Side-chain recognition between a minibinder and a dihydrodipicolinate synthase family protein

The target is a dihydrodipicolinate synthase family protein from Lachnospiraceae, possibly a single domain of it. Its site consists of largely hydrophobic strands bordered by helices and loops. The binder is a 74-residue minibinder. Every structure and binding outcome described here is computed rather than measured.

Target sequence: KKKKTIEMAKEAKEAGADGILLMPPHMWLRFGMNPDAPFEYVKDVAEGADIDIIIHLYPATSKAFYPVETLIKMCKEIDHVKCIKMGTRVTSIYEHDVRLLRQECPDISLITCHDETLCVSWFPGMDGALIGFAGCVPEIICPAREVFANPDKHTLKEAQDWSDRIYHISQAIYGGGQPS

Starting binder: MPDLSRIVAFAIDDPADGDRVRLMIRDDPDDPVAVWPGRFDTDPRIDLLVLTFEHDGRVLRIAIIDEDNARRLS

Co-folded model of the target and the binder:
């Protein structure tokens, strides 16, 4: 499976891709993974294809979830790792991991995919988001993110108002359900 | 060459809007976040799902590597 993934990454590089969004192998979702396997997988793909990586992090309840210590090792030891799409979903783990990643790996971009709790997801110091609802496009995401990224230039009321606005947009798109 | 460590967000548009996407990226360390229009497409040369963003003559392409590739599975 690593050989097939590496070959796809090589083809993407040859076709002009600047980077890849790299998912875990599907076997890990069903059977779990050895503790060192995620690091070796990301390293092998990144170096084998000579291509930059956005790590796709699965929910903390998943058998394919990467522990934060592994993520830190990837960021520090694999030069091609540039960004993590944080799909943790368990708030206490998410807040811990984001803060530790920001402390240990400040040059790595962290983007949340927690559509319904986007603003809350930004409080620990996230850089941004990868989200699926079209109603929350750049005209909404960029000004909302500006407030959370620059707290000295804005008020808590502004943050609360953006949080409320994004919540209502999410309700309109998802019908009051959780994205999953 | 675009720097993926400067990515702020991908916003994936409504499928009814032609699978359009937007990249939010910090072009310059001191500049506000730039917004690059883009699209979600299958590159026929590699049969992979690709996000392609273009702004002011600059291009960023990100291939989605899933074992089953979402485009080929649909």
């Amino acid at each position: 499976k690593k050989k097939k993934t590496i070959e796809m990454a090589k083809e993407a590089k040859e076709a002009g891709a600047d980077g890849i969004l790299l998912m875990p192998p599907h076997m890990w979702l069903r059977f779990g993974m050895n503790p060192d396997a995620p690091f070796e997988y990301v390293k092998d793909v990144a170096e084998g294809a000579d291509i930059d990586i956005i790590i796709h992090l699965y929910p903390a309840t998943s058998k394919a979830f990467y522990p934060v210590e592994t993520l830190i090792k990837m960021c520090k030891e694999i030069d091609h790792v540039k960004c993590i799409k944080m799909g943790t979903r368990v708030t206490s783990i998410y807040e811990h991991d984001v803060r530790l990643l920001r402390q240990e790996c400040p040059d790595i971009s962290l983007i949340t995919c927690h559509d319904e709790t986007l603003c809350v997801s930004w409080f620990p110091g996230m850089d941004g988001a990868l989200i699926g609802f079209a109603g929350c496009v750049p005209e909404i995401i960029c000004p909302a993110r500006e407030v959370f990224a620059n707290p000295d230039k804005h008020t808590l009321k502004e943050a609360q108002d953006w949080s409320d606005r994004i919540y209502h947009i999410s309700q309109a798109i998802y019908g009051g359900g959780q994205p999953s | 060459m675009p720097d993926l460590s400067r990515i702020v967000a991908f916003a994936i548009d409504d499928p009814a809007d032609g699978d359009r996407v937007r990249l939010m990226i910090r072009d310059d360390p001191d500049d506000p976040v730039a917004v690059w229009p883009g699209r979600f497409d299958t590159d026929p040369r590699i049969d992979l799902l690709v996000l392609t963003f273009e702004h002011d003559g600059r291009v960023l392409r990100i291939a989605i590597i899933d074992e089953d590739n979402a485009r080929r599975l649909s």

The binder's first strand pairs with the target backbone at Ala129 and Ile131, and its fifth strand pairs along target Asp18 to Met23. Each candidate is compared with the baseline, the best design so far. Mutated residues belong to the binder, and the residues they touch belong to the target.

The first candidate combines Phe10Ile and Ala11Phe in the first strand. Phe10 packs against Ile54, Ile111 and Leu130, while Ala11 only grazes the surface around Pro138. The predicted effect is favorable for binding, and both mutations enter the baseline. Ile10 keeps the backbone pairing and the Leu130 contact, and Phe11 lies against Ile131, Pro138 and Ile141. Covering this hydrophobic patch plausibly outweighs the packing lost at position 10, although neither mutation is tested alone.

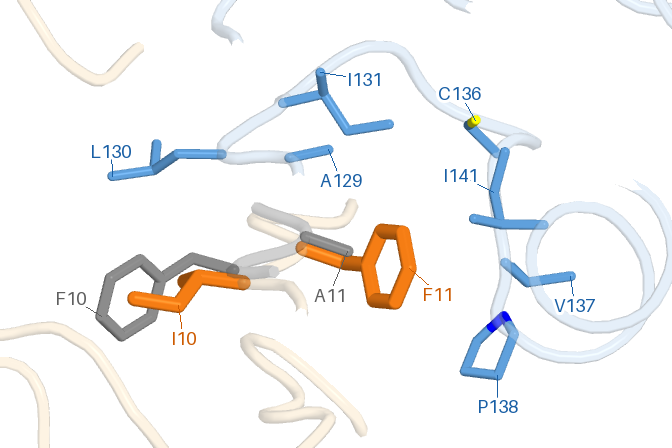
Phe10Ile and Ala11Phe near target Leu130, Ile131, Pro138 and Ile141, with old side chains gray, new ones orange and target residues blue. Only one of the repeated predictions is pictured each time, with dashes for its possible hydrogen bonds; only those that persist from model to model count as bonds in the text.

Ile7Asn and Arg45Tyr alter two loops. The backbone of Ile7 hydrogen-bonds to Ser109, and Arg45 rests on Ala15 and bonds to its backbone. The prediction is sharply reduced binding, and the baseline stands. No reliable bound arrangement emerges, so contacts cannot show which mutation is responsible.

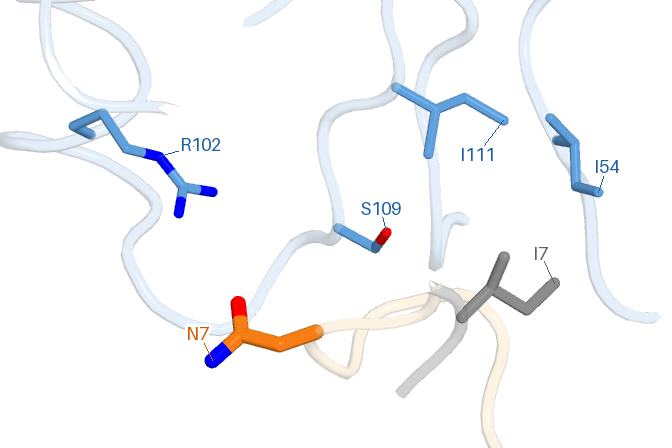
Ile7Asn, overlaid on the earlier design's pose, near target Ile54, Ser109 and Ile111.

Ser5Thr changes a loop residue touching Lys82, and Leu60Thr a fifth-strand residue resting on Asp18. The binder's predicted hold loosens, and neither is kept. Thr5 still meets Lys82, but the shorter Thr60 scarcely reaches Asp18, and binder Leu4 loses Asp18, Asp52 and Ile54. Thinner packing along this edge is a likely cause.

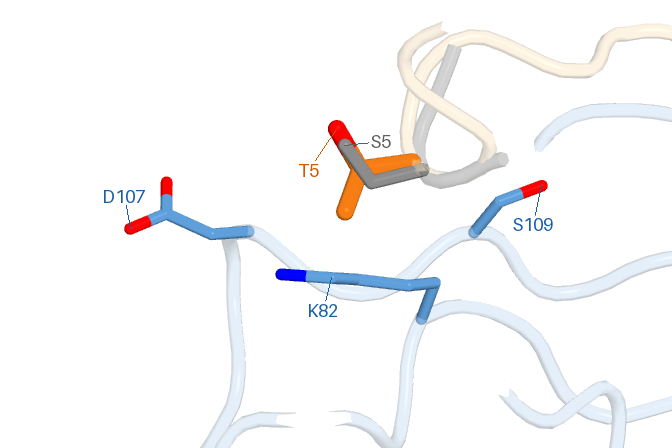
Ser5Thr near target Lys82, Asp107 and Ser109.

Ile12Val and Ile65Val each remove one carbon from a strand residue. Ile12 pairs with the Ile131 backbone, while Ile65 pairs with Leu21 and Met23 and packs against Met8, Ile20 and Leu22. Predicted affinity stays about level, and the baseline is retained. Both valines preserve the pairing, and Val65 keeps the packing and adds Thr5. Valine, also branched and suited to strands, appears to do the same job.

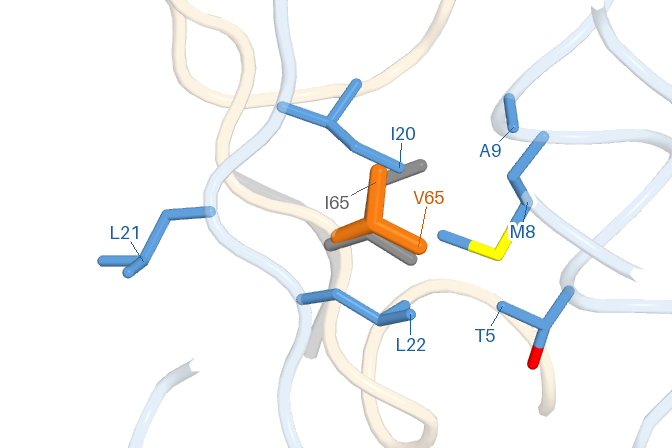
Ile65Val near target Thr5, Met8, Ile20 and Leu22.

Leu60Asn and Ile62Met both fall in the fifth strand, where Leu60 contacts Asp18 and Ile62 lies against Ile20 and Ile54. The pair greatly lowers predicted affinity and is discarded. The model finds no dependable placement for the binder. A polar residue at 60 or a flexible, unbranched one at 62 may unsettle the strand, but no contacts are available to confirm this.

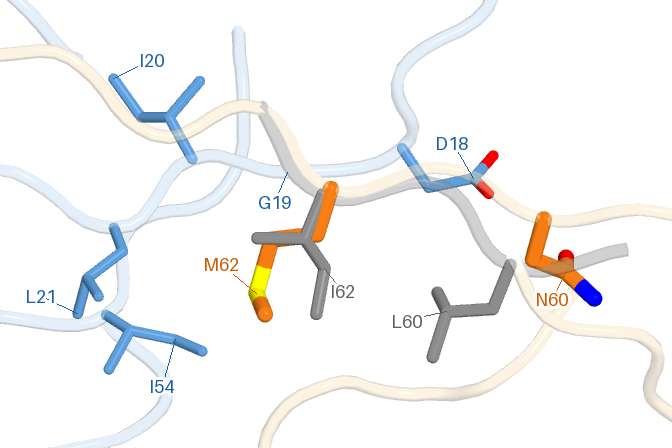
Leu60Asn and Ile62Met near target Asp18, Ile20 and Ile54.

Val8Tyr and Ile64Pro affect both pairing strands. Val8 bonds to the Ala129 backbone and touches Arg145, and Ile64 packs against Leu21. Modelled engagement of the target wanes steeply, leaving the baseline in place. Tyr8 keeps valine's contacts, whereas Pro64 barely meets Leu21. Proline lacks an amide hydrogen and fits poorly within strands, making it the likelier cause.

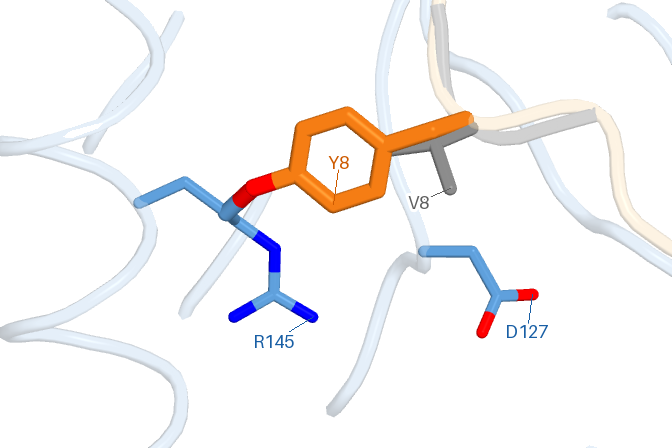
Val8Tyr near target Asp127 and Arg145.

Ile7Pro and Phe11Asn replace the loop residue bonded to Ser109 and the ring covering Ile131, Pro138 and Ile141. The computed effect is strongly unfavorable, and both are dropped. Pro7 touches Asp127, with binder Ser5 now bonding to Ser109. Asn11 retains Ile131 and bonds to the Gly132 backbone but leaves Pro138 and Ile141. That polar contact probably cannot replace the hydrophobic cover, though the proline may also contribute.

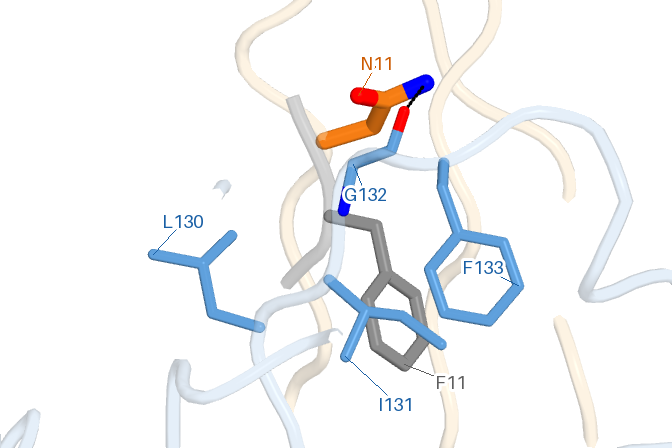
Phe11Asn near target Ile131, Gly132 and Phe133, with the old binder overlaid on the new pose.

Pro2Ile and Glu67Pro lie in loops near opposite ends of the binder. Pro2 touches Asp18, and Glu67 only brushes His26 in the current baseline. The prediction is enhanced binding, and both mutations are carried forward. Ile2 has no consistent contact, but Pro67 nestles against Thr5, Met23, Pro24 and Pro25, and binder Asp68 gains a bond to the His26 backbone. The ring seems to suit this mostly nonpolar corner and may stiffen the loop just beyond the strand.

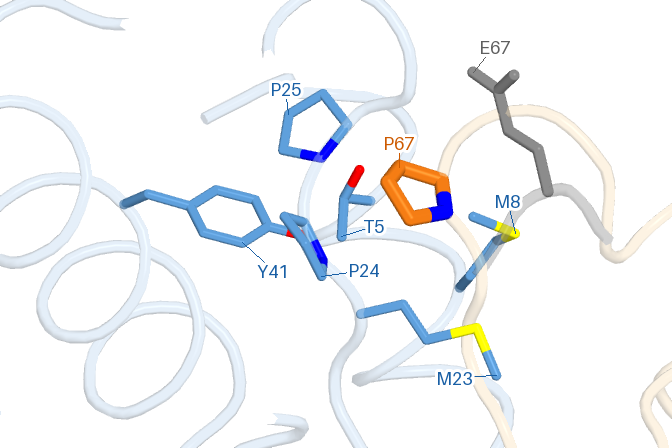
Glu67Pro near target Thr5, Met23, Pro24 and Pro25, with the old binder overlaid on the new pose.

Leu4Tyr changes a loop residue seated among Asp52, Ile54 and Lys82, and Ala63Leu a strand residue paired with Gly19 and Leu21. The predicted hold loosens markedly, so the baseline stays. Tyr4 exchanges Asp52 for Cys83 and bonds to Ser109, while Leu63 keeps its pairing and reaches Ala12. However, binder Ile7 loses Ser109, binder Ala9 loses Ala129 and binder Phe11 loses Ile131. The added bulk appears to displace the first strand.

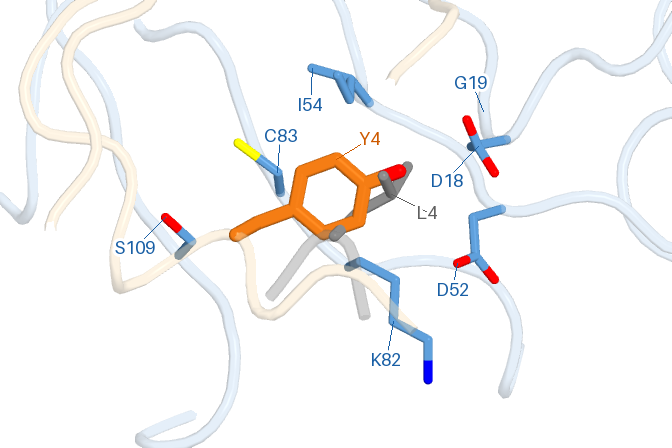
Leu4Tyr near target Asp52, Ile54, Lys82 and Cys83.

Ile46Val shortens a loop residue lying against helical Glu11, Ala12 and Ala15. It comes with Ile65Val, whose isoleucine now touches Ala9 as well as Met8, Ile20 and Leu22. Computed affinity remains near the baseline, and neither is adopted. Val46 keeps only Glu11, and Val65 gives up Ala9, suggesting that these outer contacts contribute little.

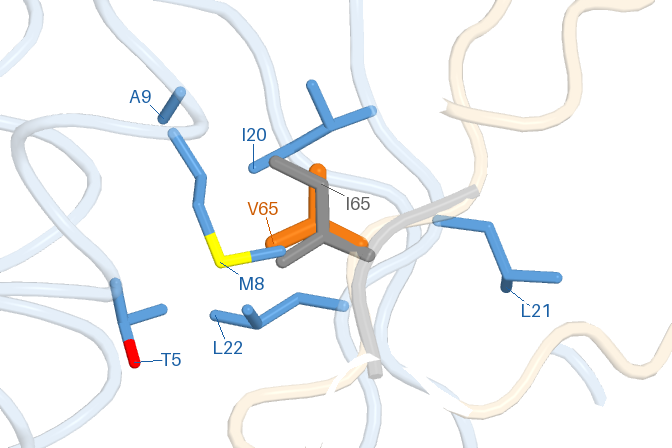
Ile65Val near target Met8, Ala9, Ile20 and Leu22.

Ile46Gly removes that helix-facing side chain entirely, and Asp66His replaces a loop residue that touches Met23 and hydrogen-bonds to His26. Together they lower predicted affinity and are set aside. Gly46 makes no lasting contact, binder Arg45 trades Ala15 for a salt bridge to Glu11, and His66 keeps only Met23. A looser loop over the helix or the missing His26 bond could explain the decline.

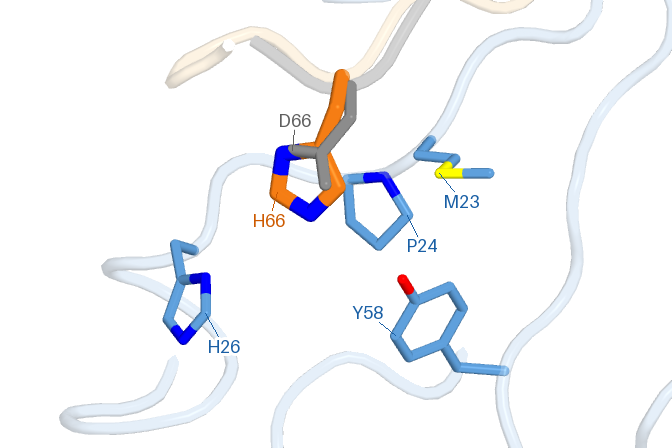
Asp66His near target Met23, Pro24 and His26.

Arg22Gln accompanies Asp66Phe. Arg22, in the second strand, packs against Pro138 and forms a salt bridge with Glu139, while Asp66 meets Met23 and His26. Predicted engagement wanes, and the baseline is unchanged. Gln22 still touches Pro138 and Phe66 still touches Met23, but the salt bridge and hydrogen bond are gone. Either loss could account for the result.

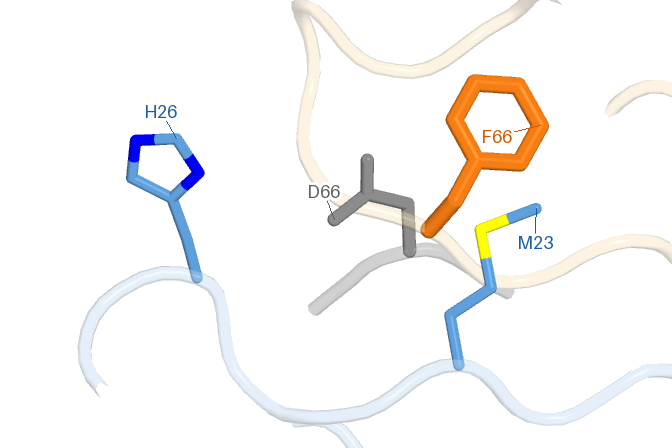
Asp66Phe near target Met23 and His26.

Leu4Phe is paired with Ile10Asn. Leu4 sits among Asp52, Ile54 and Lys82, and Ile10 packs against Leu130 while bonding to the Ala129 and Ile131 backbones. The predicted effect is highly unfavorable, and neither survives. Phe4 leaves Ile54 for Asp18 and Gly19, and Asn10 keeps only the Ala129 bond. Backbone pairing passes from binder Val8 to binder Ala9, suggesting a slipped strand. A polar residue on this hydrophobic face and a bulky ring at position 4 are both plausible causes.

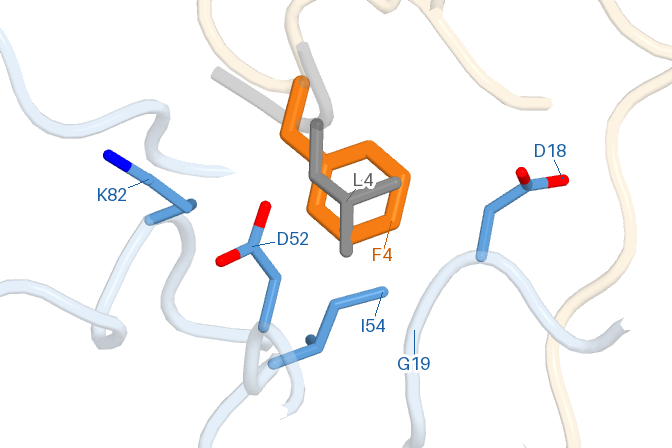
Leu4Phe near target Asp18, Gly19, Asp52, Ile54 and Lys82.

Ile12Val and Ile65Val return on the newer baseline, where Ile12 still pairs with Ile131 and Ile65 packs around Met8 and Leu22. The prediction is essentially no change in binding, and the isoleucines remain. Val12 adds a backbone bond to Phe133, and Val65 loses Ala9. These differences appear to be minor or to cancel.

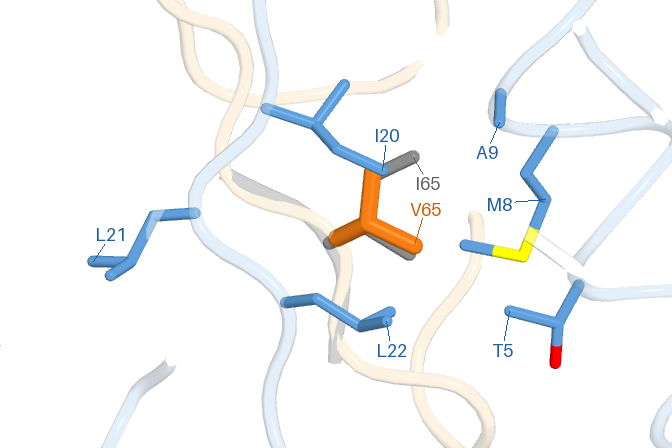
Ile65Val near target Met8, Ala9, Leu21 and Leu22.

Asp13Glu and Leu73Ser change loop residues with little involvement: Asp13 skims Val137, and Leu73 has no regular partner. The predicted hold tightens, and both join the baseline. Glu13 packs against Val137, presumably through its extra methylene, while Ser73 only grazes Lys4. Binder Asp3 also gains contact with Lys82. These modest changes do not fully explain the gain.

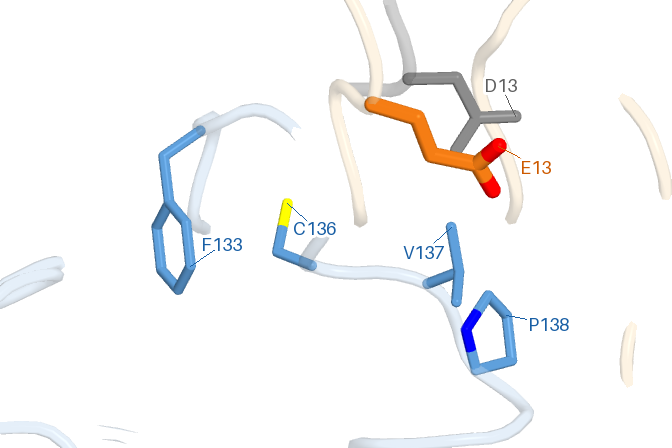
Asp13Glu near target Cys136, Val137 and Pro138.

Val33Ile alters a loop residue just within reach of Arg145, and Ile65Val again shortens the side chain against Met8, Ala9, Ile20 and Leu22. Predicted affinity stays close to the baseline, which is retained. Ile33 remains marginal, and Val65 loses only Ala9. With every partner tried, valine appears to be an adequate substitute at 65.

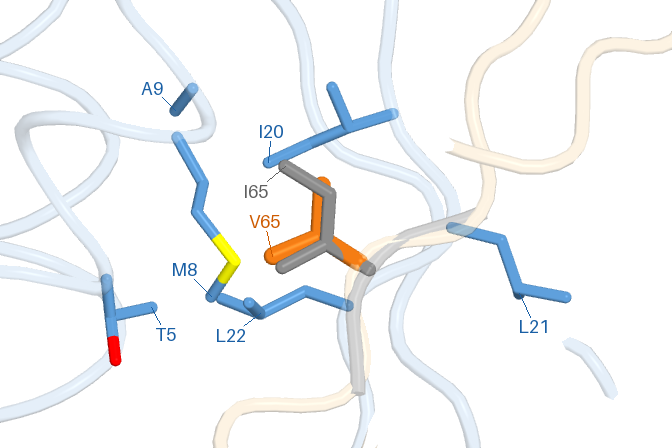
Ile65Val near target Thr5, Ala9, Ile20 and Leu22.

The best design carries Pro2Ile, Phe10Ile, Ala11Phe, Asp13Glu, Glu67Pro and Leu73Ser. It is predicted to bind far better than the starting binder, with a confidently modelled interface.

Final binder: MIDLSRIVAIFIEDPADGDRVRLMIRDDPDDPVAVWPGRFDTDPRIDLLVLTFEHDGRVLRIAIIDPDNARRSS

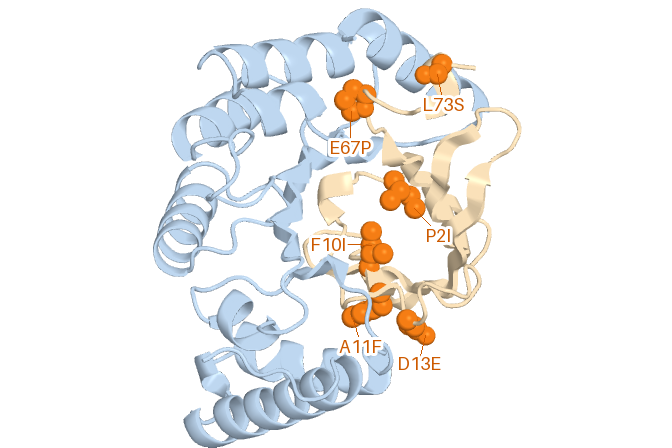
The final complex, with the target pale blue, the binder pale orange and side chains that differ from the start as orange spheres.

The predictions favor a binder whose positions 8 to 12 and 61 to 65 pair with the target's strands. Preferred side chains are branched and hydrophobic at 10 and 62, aromatic at 11 over target Pro138 and Ile141, and either isoleucine or valine at 12 and 65. Around these strands, they favor leucine at 4 and 60, isoleucine at 7, glutamate at 13, arginine at 22 facing target Glu139, isoleucine or valine at 46, and proline at 67. Aspartate at 66 fares better than rings, although its bond to target His26 is absent from the final model.

The predictions disfavor aromatic bulk at 4, asparagine at 7, 10 or 11, small polar residues at 60, glycine at 46, and proline at 7 or 64. Because mutations come in pairs, each preference is an inference. Overall, the modelled target rewards hydrophobic cover beside the paired strands, provided the pairing stays intact.